The target is a fibronectin type-III domain of the human leukemia inhibitory factor receptor: GPDTWREWSSDGKNLIIYWKPLPINEANGKILSYNVSCSSDEETQSLSEIPDPQHKAEIRLDKNDYIISVVAKNSVGSSPPSKIASMEIPND

The starting binder is a 126-residue nanobody: EVQLLESGGGEVQPGGSLRLSCAASGFTSRIKMMSWYRQAPGKQREWVSTIFKDGRTYYAESVKGRFTISRDNAKNTLYLQMSSLRAEDTAVYYCAALIARPGRRYDSGDDDYDYWGQGTLVTVKP

Computed backbone of the complex, before any changes:
């Protein structure tokens, strides 16, 4: 899946997720949209159908450990989900 | 720990159907996503399909419309319903599960999962 990274917003309440376009050899056609998931042991939050020119998303998260995944979609199928290590949630 | 056990593989004629199962045991409530991968002889393992804990599903281009991934949470079992099978679908099929262990790094590739099954062989006759 797409190379993905993240940072917290300045107020510490939102996770900002960035990704790079897939390399040509992985794209398998024109990318139409992206789906983003953030999962903890307690919950999953997701954003669907993020249009292709957008390579960033913002999700409001509680104080939990998360795994973040991005899937790129074309007219025929999807990329494998990317995976980012657990993220420490800011406290205080 | 999670243990994964695939079953349902076998020989099938082109155009036929099979349903693969992956029984999960252990700390299965922590699983965030599960996937099917396959490996044909002499090739690298390739991604087939993923289901997330919230039920969303994704498919590789080569199988979309022919394969359906599903999960029965009561039985802790992942399924892959395969139809319209072709010779190029011949492979060992593996299930994989991600629980996102604290401290584990997941930067090493698309197939970096916490637990893998042993595989089940699907042979589609020429």
């Amino acid at each position: 899946g797409p190379d993905t990274w993240r940072e917290w917003s300045s107020d510490g309440k939102n996770l900002i997720i960035y990704w790079k376009p897939l390399p040509i050899n992985e794209a398998n056609g024109k990318i139409l949209s992206y789906n983003v998931s953030c999962s903890s042991d307690e919950e999953t939050q997701s954003l669907s159908e993020i249009p292709d020119p957008q390579h960033k998303a913002e999700i409001r998260l509680d104080k939990n450990d998360y795994i973040i995944s991005v899937v790129a979609k074309n007219s025929v199928g999807s990329s494998p989900p990317s995976k980012i290590a657990s993220m420490e949630i800011p406290n205080d | 720990e999670v243990q994964l056990l695939e079953s349902g593989g076998g020989e099938v004629q082109p155009g036929g159907s099979l349903r693969l199962s992956c029984a999960a045991s252990g700390f299965t409530s922590r699983i965030k996503m599960m996937s099917w991968y396959r490996q044909a002889p002499g090739k690298q393992r390739e991604w087939v399909s993923t289901i997330f804990k919230d039920g969303r599903t994704y498919y590789a281009e080569s199988v979309k419309g022919r394969f359906t991934i599903s999960r029965d949470n009561a039985k802790n079992t992942l399924y892959l319903q395969m139809s319209s099978l072709r010779a190029e679908d011949t492979a060992v099929y593996y299930c994989a599960a991600l629980i996102a262990r604290p401290g584990r790094r997941y930067d090493s590739g698309d197939d970096d999962y916490d637990y893998w099954g042993q595989g089940t062989l699907v042979t589609v006759k020429p």

The site spans target strands carrying N35, S37, S39, S40, T44, I67, S69 and V71, along with loop residues including D41 and much of the stretch from V76 to K83. The nanobody meets it with all three CDRs and some framework. Numbering is sequential along each chain. All structures and outcomes described here are a structural model's predictions, unverified by experiment.

The first design is R30->L + D110->E. In CDR1, R30 forms a salt bridge with target D41. In CDR3, D110 hydrogen-bonds to the backbone of target G1, rests against P80 and makes a backbone hydrogen bond with K83. The prediction: probably a much worse binder than the start. The model cannot place it reliably. Leucine removes a charge and glutamate pushes a carboxylate farther out, and either could be responsible.

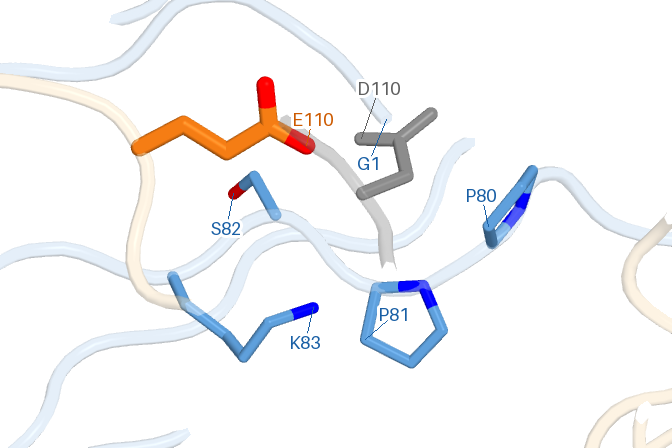
D110->E overlaid on the earlier pose near target G1, P80 and K83, with the old side chain gray, the new one orange and target residues blue. Only one of the repeated predictions is pictured each time, with dashes for its possible hydrogen bonds; a bond that most other predictions lack is treated as absent in the text.

Y58->D changes a CDR2 tyrosine that hydrogen-bonds to target N35 and lies against N35, V71 and S78. Binding under this substitution is predicted to be severely impaired, and no dependable pose emerges. Aspartate probably cannot cover the surface that the ring does.

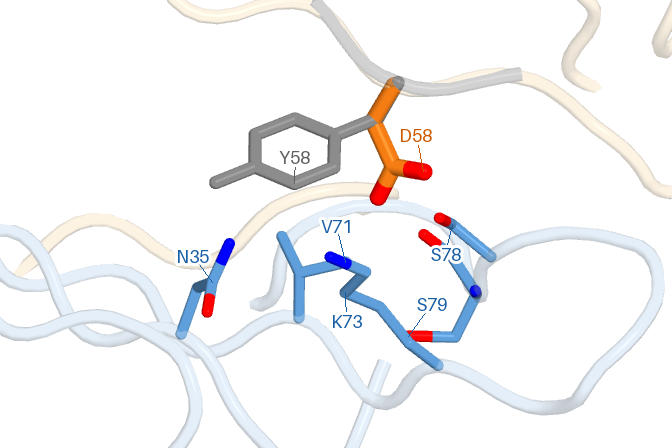
Y58->D overlaid on the earlier pose, with target N35, V71 and S78.

D110->P replaces only the aspartate that meets target G1, P80 and K83. This variant's predicted binding falls far below that of the best design so far, still the start, and its placement is uncertain. Proline has neither a carboxylate nor a backbone NH, so it may disrupt the hydrogen bonding here.

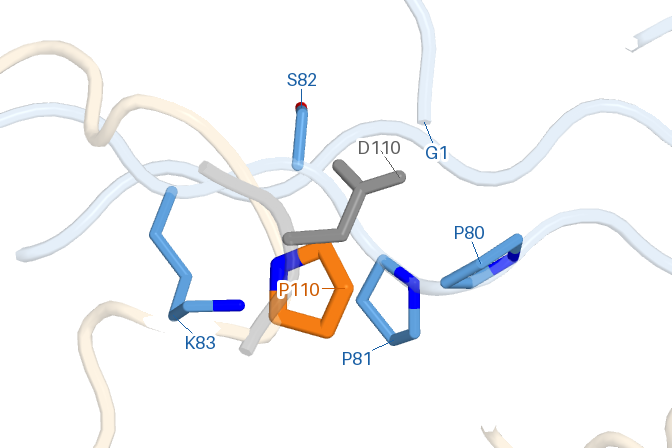
D110->P overlaid on the earlier pose, with target G1, P80 and K83.

Y58->V puts a small hydrophobic residue in place of the ring that touches target N35, V71 and S78. By the model's estimate, it is probably a far weaker binder. No clear pose results. Nonpolar character alone seems insufficient, since valine lacks both the reach and the hydroxyl of tyrosine.

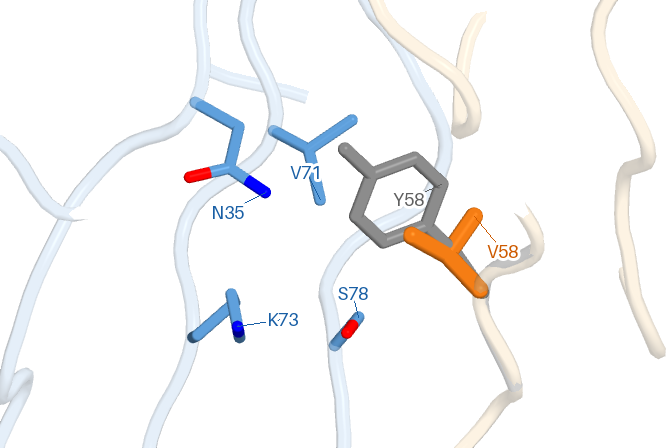
Y58->V overlaid on the earlier pose, beside target N35, V71 and S78.

Y106->A + Y113->N replaces two CDR3 tyrosines. Both lean on target K83, and Y106 also touches target I67. Predicted binding is heavily impaired, with no trustworthy arrangement of the complex. Aromatic rings can shelter the hydrocarbon stem of a lysine, and losing that cover is a plausible cause, although the share of each substitution is unknown.

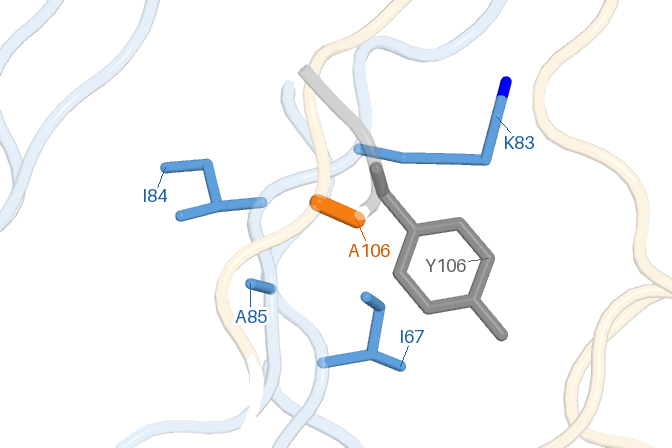
Y106->A overlaid on the earlier pose, with target I67, K83 and I84.

A100->L enlarges a CDR3 side chain whose only contact is target I67. The variant's predicted binding outperforms the start. L100 keeps I67 and also reaches target S40, D65 and Y66, while binder K32 gains packing against target D41. Leucine appears to fill space that alanine leaves empty. This becomes the best design so far, and L100 is carried forward.

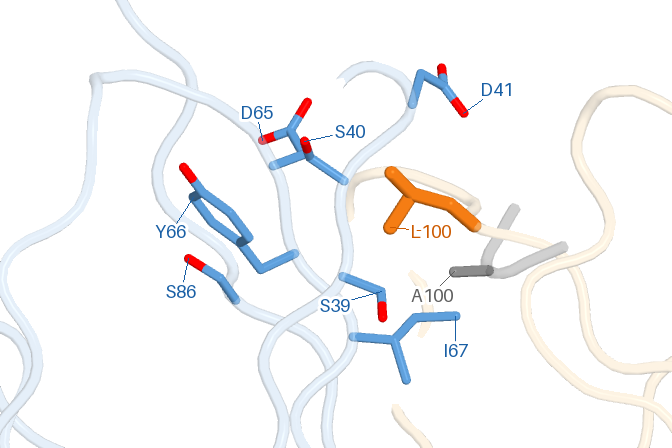
A100->L among target S40, D65, Y66 and I67.

D54->T alters a CDR2 aspartate that sits against target T44. The computed verdict: probably a much poorer binder than the best design so far. It has no reliable pose, and the modest original contact does not explain so large a loss. Aspartate often stabilizes tight turns, so an effect on the shape of CDR2 is one possibility.

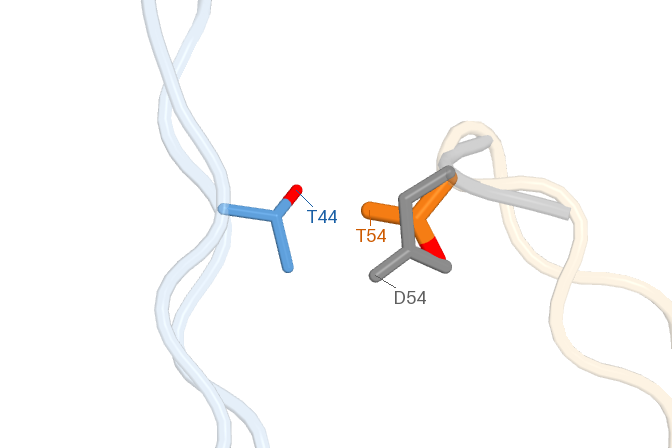
D54->T overlaid on the earlier pose, next to target T44.

K32->T + S108->G spans two loops. In CDR1, K32 lies along target S39, S40 and D41 and forms a salt bridge with D41, while S108 in CDR3 only grazes target D3. Binding is predicted to suffer greatly, and the new contacts cannot be assigned. Threonine may be too short to span this patch, or glycine may loosen CDR3.

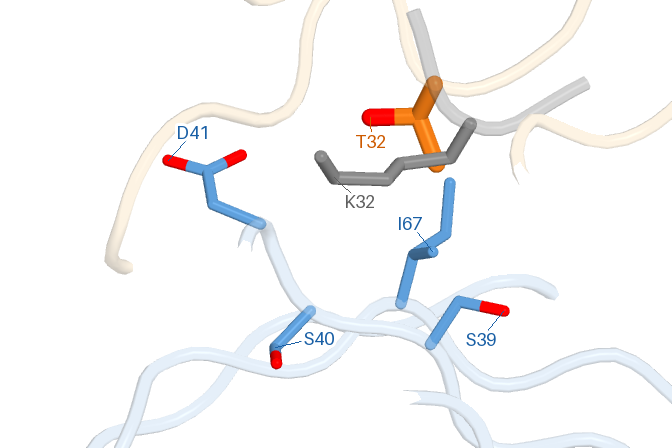
K32->T with target S39, S40, D41 and I67.

F52->T + D110->L changes the CDR2 ring that covers target S69 and P81, together with the aspartate facing target G1, P80 and K83. The variant's modelled binding trails the best design so far by a wide margin, without a settled pose. Threonine offers less packing surface and leucine's side chain cannot hydrogen-bond, so both may contribute.

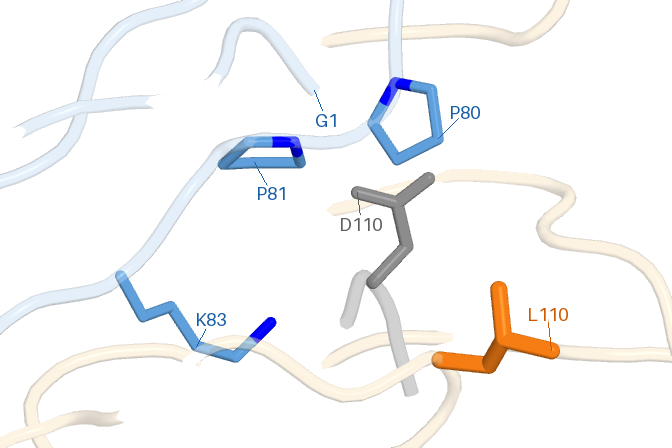
D110->L overlaid on the earlier pose, with target G1, P80, P81 and K83.

P102->K + G103->M replaces CDR3 residues that lightly brush target D65 and M87, respectively. The prediction: probably a far worse binder. The model finds no firm placement, and such faint original contacts do not account for the loss. Proline and glycine both have unusual backbone preferences, so either may help shape the loop.

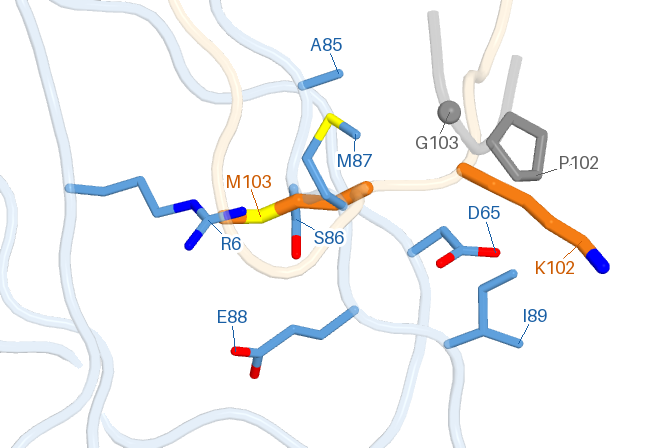
P102->K + G103->M overlaid on the earlier pose, near target D65, M87 and I89.

D110->P returns, now alongside L100, replacing an aspartate that still engages target G1, P80 and K83. Predicted binding is again sharply impaired, and the binder's position is unresolved. The added packing at binder position 100 apparently cannot make up for what proline disturbs.

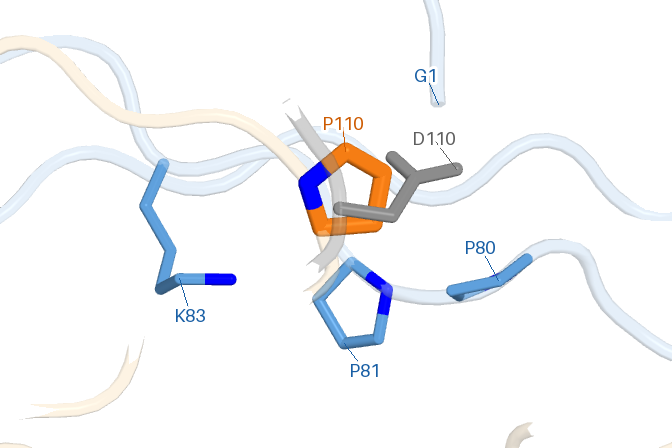
D110->P with target G1, P80, P81 and K83.

Y58->R + Y59->L changes adjacent CDR2 tyrosines. Y58 meets target N35, V71 and S78, and Y59 shares a backbone-to-backbone hydrogen bond with S78. The variant's computed binding greatly underperforms the best design so far, with no credible pose. The loss fits a need for tyrosine's ring at position 58, though L59 may contribute.

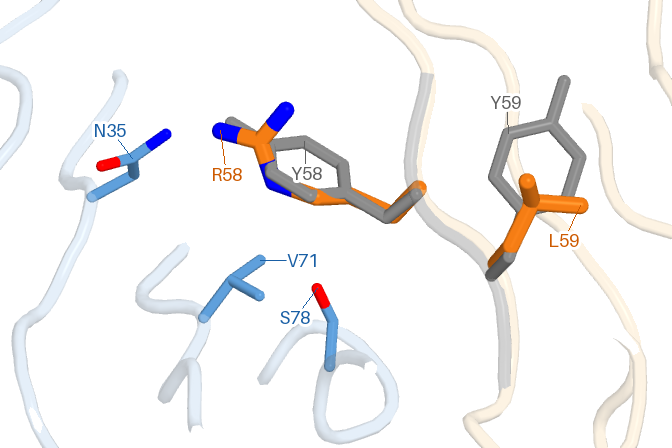
Y58->R + Y59->L overlaid on the earlier pose, with target N35, V71 and S78.

F52->I exchanges the ring over target S69 and P81 for a branched aliphatic side chain. The modelled result: probably a much weaker binder. Its contacts cannot be read with confidence. Since isoleucine is also hydrophobic, the size or flat shape of phenylalanine likely matters.

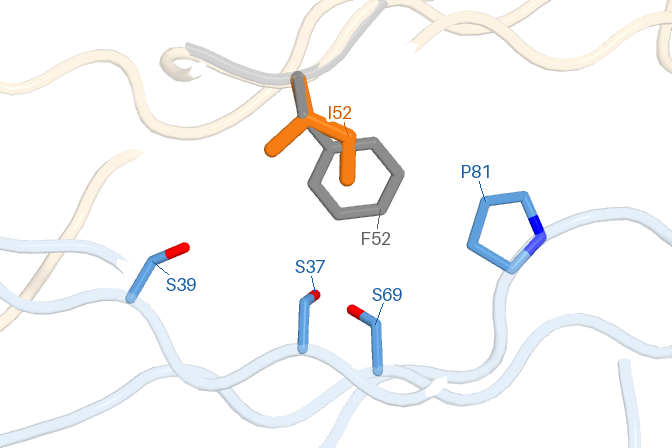
F52->I overlaid on the earlier pose, with target S37, S69 and P81.

R30->K swaps one positive CDR1 residue for another, where arginine only skims target D41 in the best design so far. Predicted binding is preserved. K30 lies against D41 and forms a salt bridge with it, while binder K32 loses its packing there. Gain and loss may cancel, and R30 stays.

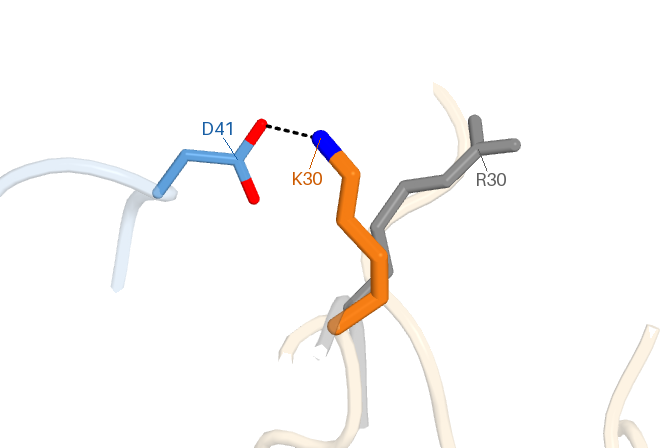
R30->K beside target D41.

K32->Q + G109->D changes the lysine that touches target S39 and S40 and pairs with D41, plus a CDR3 glycine at the fringe of target K83. The variant's predicted binding far outperforms the best design so far. Q32 hydrogen-bonds to target S39 and D41 and rests against S40 and I67, while D109 still only grazes K83. Binder K53 gains hydrogen bonds to the backbone of target S40 and D41, and binder F52 reaches target S37. This polar network may suit the patch better than the lysine's salt bridge, but neither substitution is tested alone. Both are carried forward.

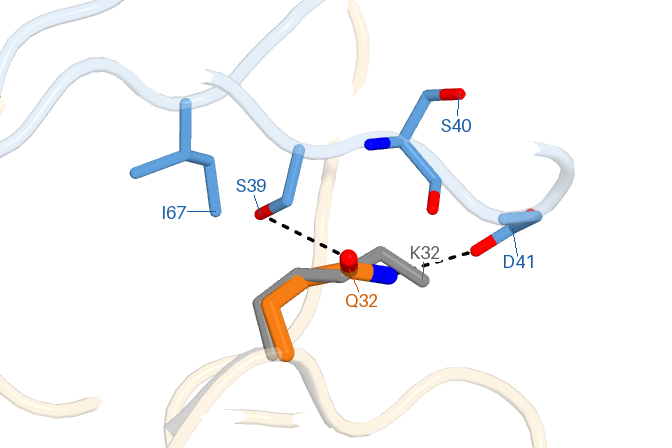
K32->Q with target S39, S40, D41 and I67.

K53->T shortens the CDR2 lysine that now bonds to the backbone of target S40 and D41. The prediction: probably a neutral change. T53 makes only glancing contact with target T44, and binder Q32 picks up a hydrogen bond to the S40 backbone, which may compensate. Binder R30 loses its salt bridge with target D41, and binder R105 its contact with target I89, at no evident net cost. K53 is kept.

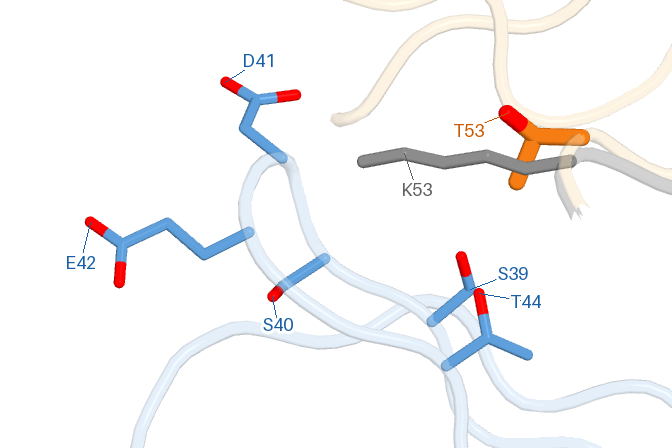
K53->T with target S40, D41 and T44.

The best design overall is K32->Q + A100->L + G109->D, predicted to bind far better than the start through a confidently modelled interface: EVQLLESGGGEVQPGGSLRLSCAASGFTSRIQMMSWYRQAPGKQREWVSTIFKDGRTYYAESVKGRFTISRDNAKNTLYLQMSSLRAEDTAVYYCAALILRPGRRYDSDDDDYDYWGQGTLVTVKP

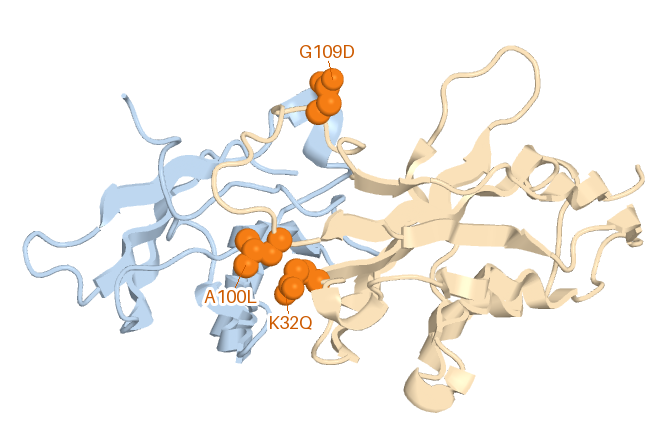
The whole final complex, with the target pale blue, the binder pale orange and the side chains that differ from the start as orange spheres.

The predictions favor aromatic rings in CDR2, with F52 over target S37, S69 and P81, and Y58 against target N35, V71 and S78. In CDR3 they favor leucine over alanine at 100 beside target I67, aspartate at 110 by target G1, P80 and K83, and keeping the Y106 and Y113 pair around K83. Toward target S39 to D41, they favor a hydrogen-bonding glutamine at binder position 32, seen only together with D109. Binder position 30 tolerates lysine, and 53 tolerates threonine. They argue against removing the rings, replacing D110, putting threonine at 54, and the paired substitutions K32->T + S108->G and P102->K + G103->M.